Client: The target is a bacterial ferredoxin, with this sequence: MPHQQYQTSIDAAIHCAYECEHCADQCLGSMPECARLCRDCAQICWAIASFMSRGSRFIPNVVRACIDICEACAAECEQHDSPHCQNCAKACRQAVEEYRKIADIAAARA

The starting design is a 70-residue minibinder: MKEKLLEKAREKLKKHFSEDTVERLMEVLSSKDFFGAYKKLDEEEKSEFYIAIQYLQPYLSDFIYYNRND

Backbone model:
Amino acid sequence: MPHQQYQTSIDAAIHCAYECEHCADQCLGSMPECARLCRDCAQICWAIASFMSRGSRFIPNVVRACIDICEACAAECEQHDSPHCQNCAKACRQAVEEYRKIADIAAARA
Amino acid sequence: MKEKLLEKAREKLKKHFSEDTVERLMEVLSSKDFFGAYKKLDEEEKSEFYIAIQYLQPYLSDFIYYNRND
């Protein structure tokens, strides 16, 4: 099954999407920039999990966008003391670690 | 609200999966510890889960909202 190759990265992406969905909901109305970034991050993490589960040839392209979005989300969330922001930032940083491994493998094969 | 959301998801999944698979997926989606429940799935169940979330993409934020705030 294609997803077995990416299992650790998929788990991290789903965890990040999960935390970012919660954070976006909690930030709505009070921290609109955080909410917007968390929504973007959640959406892209759900997407990359799907791409990785199918072994898509476009994983390298999407993963680079995931890194940029998740880093921006983490940086924003780290500025706030709320537990949901800190949990989201941590999940985003962990996901980026996994995404960079995928990007490095793709670069070696190119 | 949560019960109506779960009903919509069940109806959507029934179009693509067996009844047993739908019930298993709904157990994960309705769990208070969604990520923990996901991690307990075996490899075949995870394969079905990845397909299911594509059909349920519009509802995922609401599932997480209700599961973590109930």

Consultant: All structures and outcomes here are computed predictions, and none has been confirmed by experiment.

Client: What does F35Y+L60S do to the binder?

Consultant: The pair is predicted to weaken binding, so the starting design remains the running best. Originally, binder F35 lies against target D11, I14, H15 and Y18, while binder L60 rests on target W46. The variant cannot be placed reliably, so its contacts are unknown. A small, polar serine plausibly covers tryptophan poorly, but the tyrosine's added hydroxyl could also be responsible.

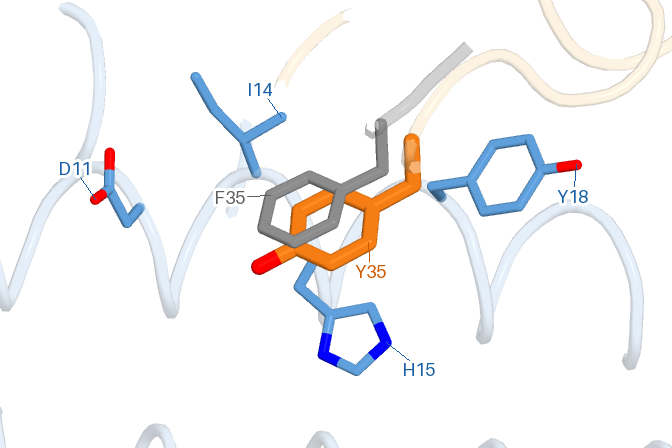
F35Y beside target D11, I14, H15 and Y18, with the old side chain gray, the new one orange and target residues blue. In every panel, a dashed line is a polar contact in that particular model; the text goes by what most predictions agree on, which may be fewer bonds.

Client: What about L60M alone?

Consultant: This swap is predicted to strengthen binding and gives a new running best. Methionine meets target W46 just as leucine does, and binder N69 gains a hydrogen bond to target Q26. The longer, more flexible side chain may settle better against the tryptophan ring while keeping the contact nonpolar.

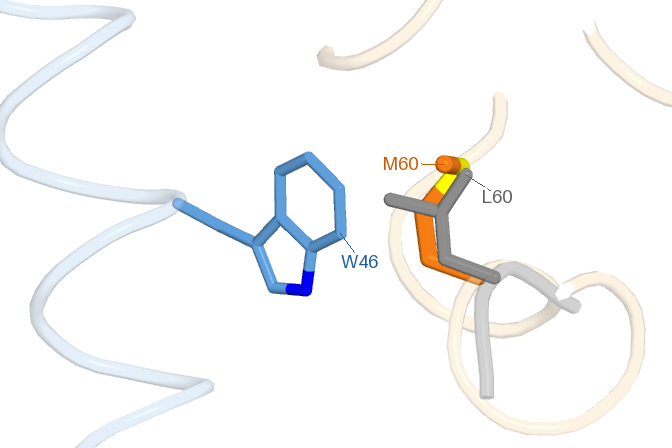
L60M beside target W46.

Client: How does S61N fare?

Consultant: Predicted binding is essentially unchanged, and the swap is left out. Binder S61 only grazes target E21, D25 and R39, whereas asparagine hydrogen-bonds to both acidic residues. Those bonds may merely repay the cost of taking polar groups away from water.

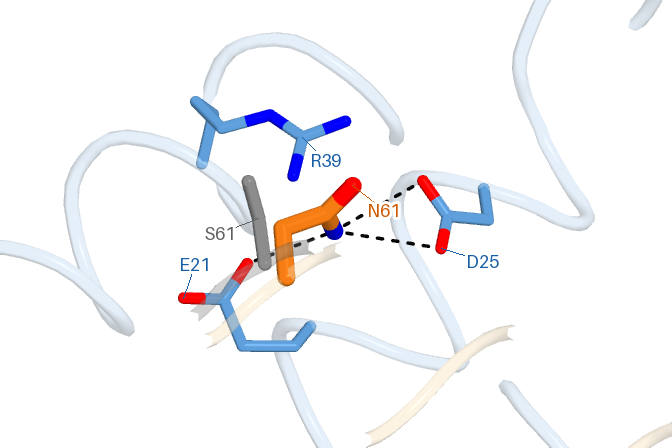
S61N with target E21, D25 and R39.

Client: And Y38K?

Consultant: Lysine here is predicted to weaken binding, so the binder keeps Y38. The tyrosine hydrogen-bonds to target D11 and lies against both it and target I14. Lysine forms a salt bridge with that aspartate and still reaches the isoleucine, but binder K46 loses its own bridge to target D11, and binder F34 shifts from target W46 to I14. The two lysines may be competing for one partner.

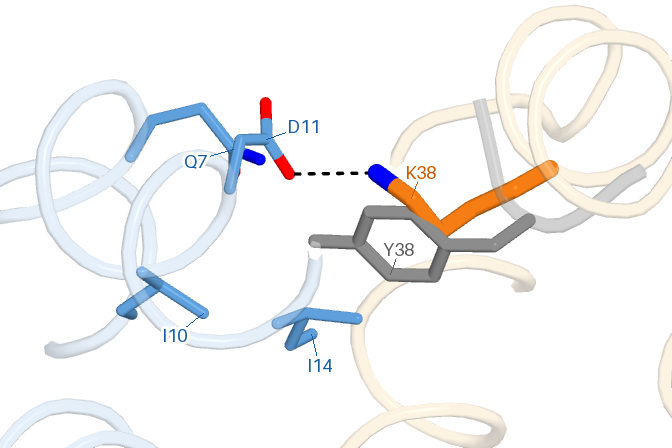
Y38K among target Q7, I10, D11 and I14.

Client: What happens with E43I?

Consultant: It makes no appreciable difference to predicted binding, and the running best stands. Binder E43 hydrogen-bonds to target Q4. Isoleucine instead leans on target H3 and Q4, with a backbone hydrogen bond to the histidine, while binder Q54 loses its bond to target R54. This edge of the site seems to accept either polar or nonpolar contact.

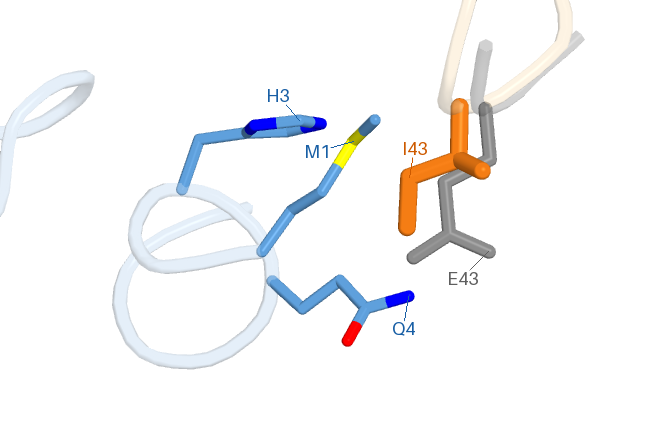
E43I near target M1, H3 and Q4.

Client: What comes of Y50A+I64V?

Consultant: Together they are predicted to strengthen binding, and both join the running best. Binder Y50 touches target H3, I10, I14 and S53 and hydrogen-bonds to target Q7, while alanine makes only glancing contact. Binder V64 keeps the isoleucine's partners, target Y18, E21 and H22.

Elsewhere, some contacts disappear, but binder K46 now meets target Q7 and binder I53 meets target I14. Removing bulk may let the helix seat better, though neither swap can be credited separately. A residue with many contacts can still be dispensable.

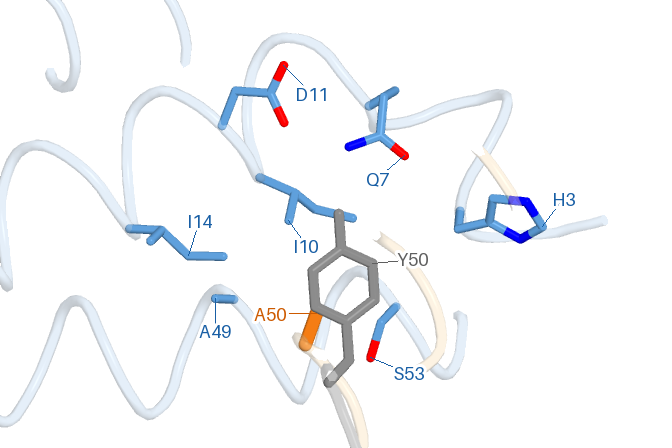
Y50A with surrounding target residues, including H3, Q7, I10, I14 and S53.

Client: How about A50T+S61N+R68L?

Consultant: This variant is predicted to weaken binding sharply and is discarded. Binder T50 presses against target A49 and S53, and binder N61 hydrogen-bonds to target E21. Replacing binder R68 with leucine preserves contact with target H22 but gives up target Y18 and the salt bridge to target E19. Since S61N alone was neutral, suspicion falls on the lost arginine contacts or an awkward fit of the branched threonine.

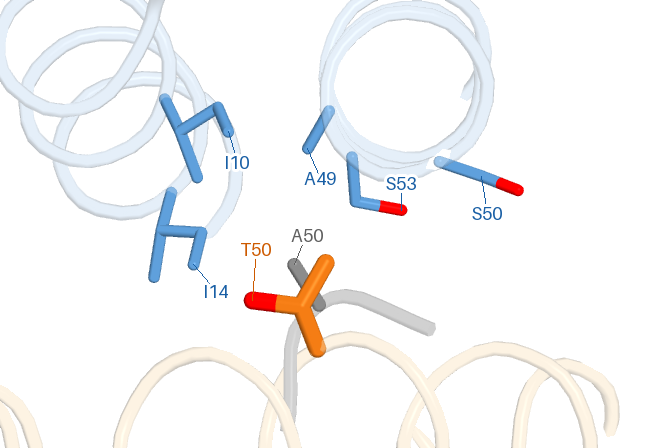
A50T facing target I10, I14, A49, S50 and S53.

Client: What is the effect of Y38F+E43D+I53Q?

Consultant: Binding is predicted to weaken, so none is kept. Without the hydroxyl, binder F38 still covers target D11 and I14 but loses the hydrogen bonds to target Q7 and D11. Binder D43 touches target Q7. Binder Q53 bonds to the backbone of target W46 but lacks the isoleucine's contact with target I14. Either the missing hydroxyl or a polar group in a hydrophobic patch could explain the result.

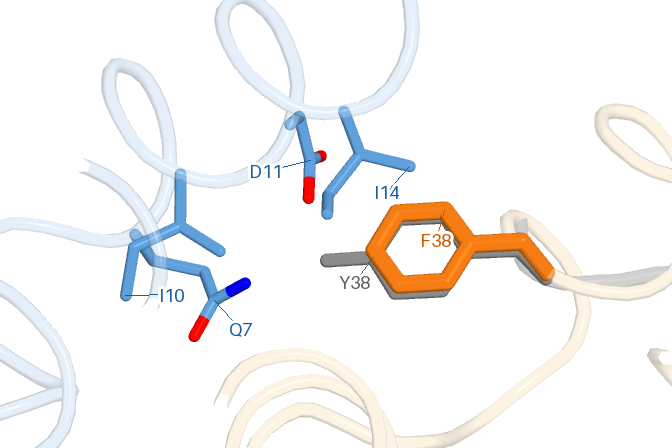
Y38F against target Q7, I10, D11 and I14.

Client: And E43Q+S61N+R68K?

Consultant: These swaps are predicted to weaken binding, leaving the running best as it is. Binder Q43 meets target Q4 and Q7, and binder N61 bonds to target E21 and D25. Binder K68 stays against target Y18 and H22, yet the salt bridge to target E19 disappears. Arginine's reach and broad charged tip may matter beyond charge alone, although that swap is not isolated.

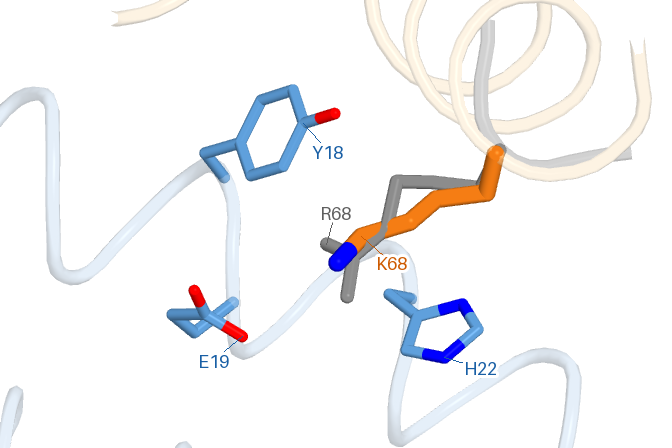
R68K with target Y18, E19 and H22.

Client: What does I51E do?

Consultant: It is predicted to strengthen binding and is carried forward. Binder I51 only brushes target S50, S53 and R54, whereas E51 makes a backbone hydrogen bond to target S53. Binder F35 and N67 also pick up contacts with target Y18, and binder V64 with target W46. Glutamate may suit this polar rim near an arginine, though no salt bridge appears.

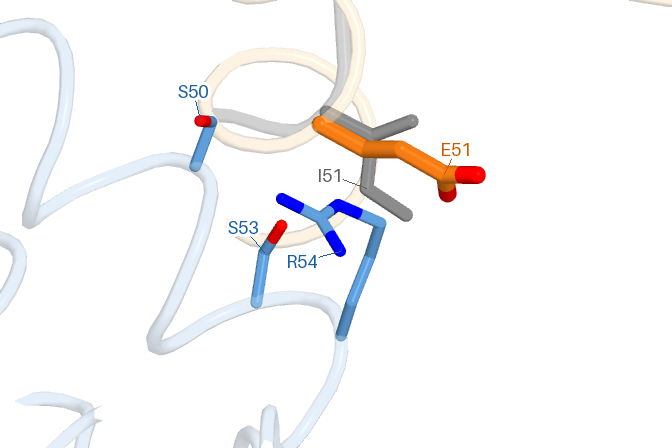
I51E near target S50, S53 and R54.

Client: Where does F35Y+S47G+S61I land?

Consultant: The combination is predicted to weaken binding and is set aside. Binder Y35 retains the ring's contacts with target I14, H15 and Y18. Binder G47 largely loses the serine's hold on target H3, while binder I61 reaches target E21 and R39. Glycine may loosen the helix. F35Y has now appeared in two unfavorable variants, but never alone, so its role stays uncertain.

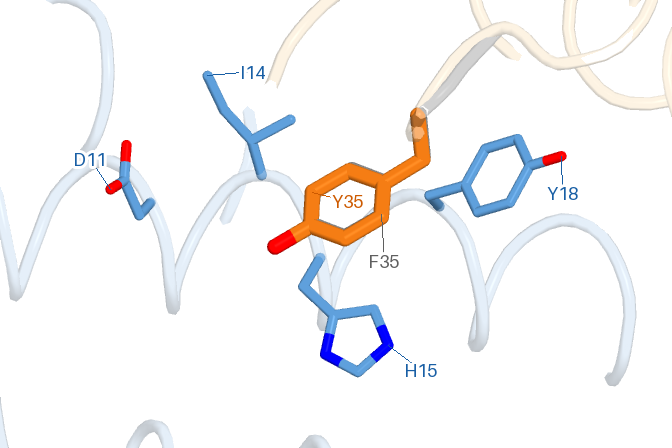
F35Y with target D11, I14, H15 and Y18.

Client: What about F34M?

Consultant: Binding is predicted to stay about level, so the running best is unchanged. Binder F34 spans target Y18 and W46, while methionine keeps only the tyrosine. Binder V64 also leaves target W46, and binder Y65 gains target D25. An aromatic ring seems optional at binder position 34.

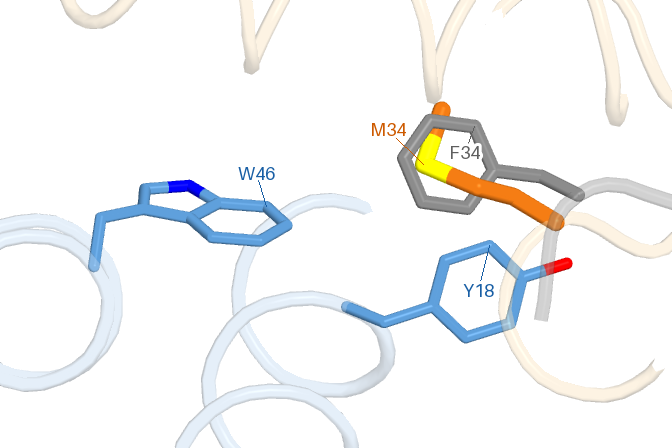
F34M beside target Y18 and W46.

Client: And Q57L?

Consultant: No real change in binding is predicted, and the glutamine stays. Binder Q57 rests on target W46 and hydrogen-bonds to the backbone of target Q43. Leucine retains just the tryptophan contact, suggesting that the bond contributes little or that nonpolar contact makes up for it.

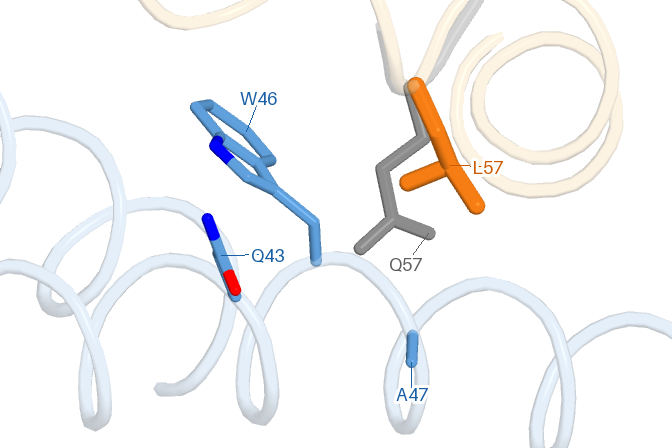
Q57L with target Q43, W46 and A47.

Client: How does F34M+K39M+S61G turn out?

Consultant: The trio is predicted to strengthen binding and becomes the running best. Binder M34 again keeps target Y18 and gives up target W46. Binder K39 has no consistent partner, but M39 lies against target D11. Binder G61, like the serine, hardly reaches the target, and binder Q57 gains target A47. With F34M neutral alone, the new contact at position 39 is a plausible cause, though glycine or the combination could contribute.

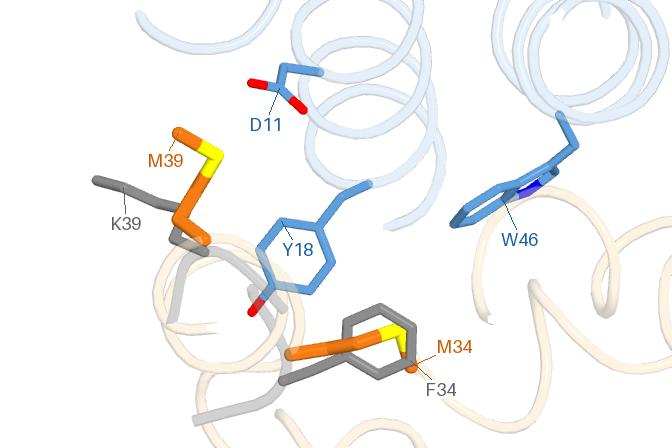
F34M and K39M with target D11, Y18 and W46.

Client: What follows from M60F?

Consultant: Phenylalanine is predicted to weaken binding, so methionine is retained. Both touch target W46, but binder Q57 loses target A47 in the variant. Methionine has now outdone both leucine and phenylalanine, which suggests that this spot rewards a flexible, unbranched shape more than hydrophobic bulk.

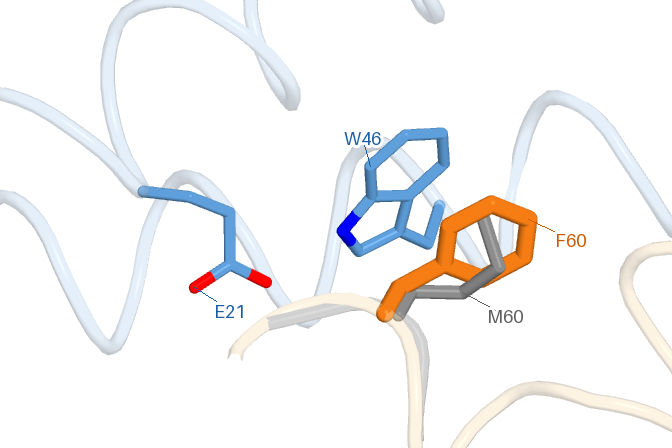
M60F next to target E21 and W46.

Client: What about I53Y+N69T?

Consultant: That pair is predicted to weaken binding, and both are dropped. Binder I53 links target I14 and W46, whereas tyrosine leaves the former and lies along target W46, A47 and S50. Binder Q57 loses its contacts with target Q43, W46 and A47, perhaps displaced by the large ring. In the binder's terminal loop, N69T removes only a faint contact with target Q26, making position 53 the likelier cause.

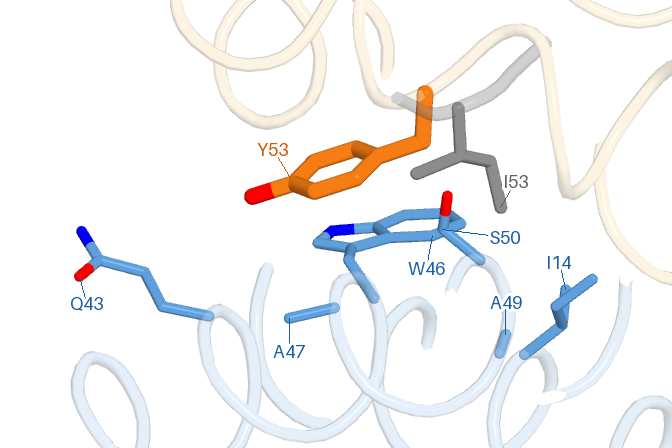
I53Y among target I14, Q43, W46, A47, A49 and S50.

Client: And E43V+K46R+R68L?

Consultant: Predicted binding holds roughly steady, and the swaps are not adopted. Binder V43 gains a firmer contact with target Q7, and binder R46 preserves the salt bridge to target D11. Binder L68 again keeps target H22 while losing target Y18 and E19. Either the other swaps compensate or that loss is tolerable, which would point toward A50T in the earlier sharp decline.

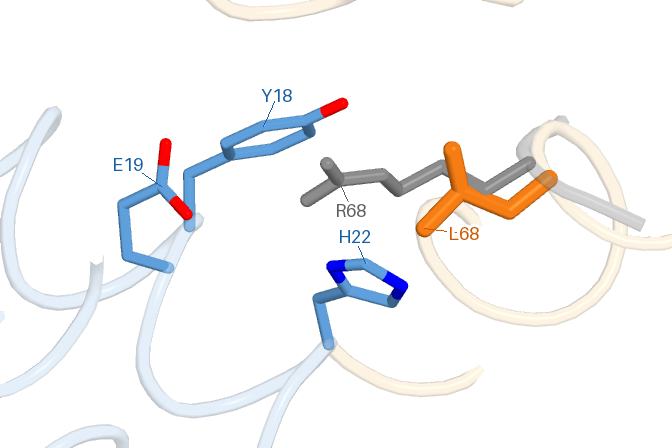
R68L beside target Y18, E19 and H22.

Client: What is the result of K14R+Q57L+Y65T?

Consultant: Binding is predicted to strengthen, and all three enter the running best. Binder position 14 has no lasting target contact with either side chain. Binder L57 keeps target W46 while releasing target Q43 and A47, and binder T65 touches target D25 as the tyrosine does. Binder V64 trades target H22 for W46. Q57L alone was neutral, and these contacts do not clearly explain the gain.

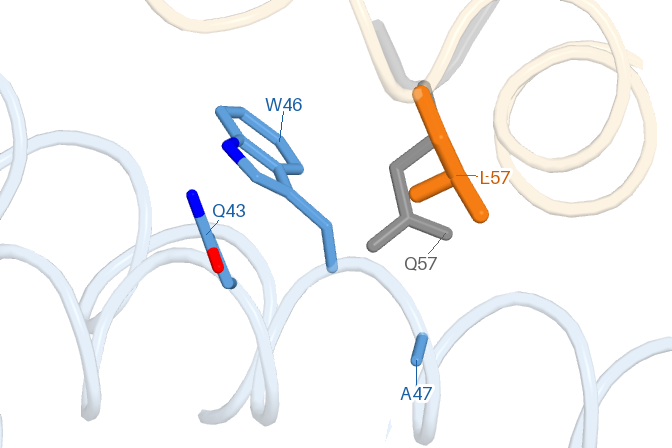
Q57L beside target Q43, W46 and A47.

Client: How does I53L compare?

Consultant: It is predicted to leave binding much the same, so isoleucine stays. Both side chains contact target I14 and W46, suggesting that a medium-sized aliphatic residue fits with either pattern of branching.

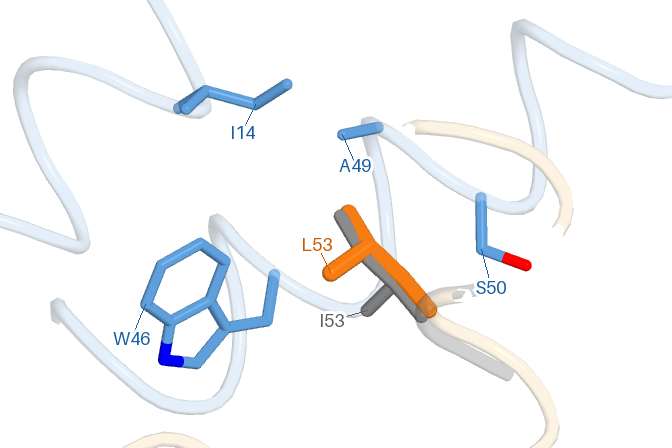
I53L with target I14, W46, A49 and S50.

Client: Which design is best overall?

Consultant: The one carrying K14R+F34M+K39M+Y50A+I51E+Q57L+L60M+S61G+I64V+Y65T. It is predicted to bind far more strongly than the start, with a confidently modelled interface. Its sequence is: MKEKLLEKAREKLRKHFSEDTVERLMEVLSSKDMFGAYMKLDEEEKSEFAEAIQYLLPYMGDFVTYNRND

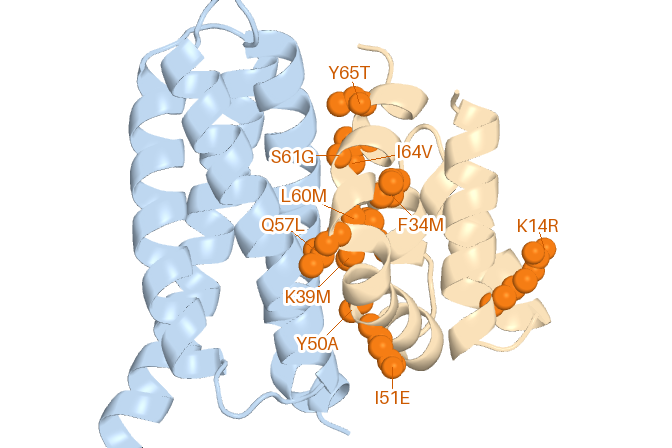
The whole final complex, with the target pale blue, the binder pale orange and side chains that differ from the start as orange spheres.

Client: So what does this target want from a binder?

Consultant: The predictions favor nonpolar cover over target I14, Y18 and W46, supplied by the binder's third and fourth helices. Binder M34 and F35 meet target Y18, binder F35, F49 and I53 meet target I14, and binder I53, L57, M60 and V64 gather around target W46. Methionine is the preferred residue among those tried at 60, and isoleucine or leucine suits 53.

Around that patch, the favored design keeps binder Y38 hydrogen-bonded to target Q7 and D11, binder K46 paired with target D11, and binder R68 paired with target E19, although that last bridge appears negotiable. The predictions also favor glutamate at binder position 51. Alanine at 50 and methionine at 39 have support only from combined swaps, while 34, 43 and 57 tolerate some variety.

They argue most directly against lysine at binder position 38 and phenylalanine at 60. Less certainly, because other swaps came along, they discourage tyrosine at 35, phenylalanine at 38, glycine at 47, threonine at 50, glutamine or tyrosine at 53, serine at 60 and lysine at 68. Extra hydrogen bonds to target E21 and D25 bring no predicted benefit by themselves, so a well-fitted hydrophobic face looks like the better priority.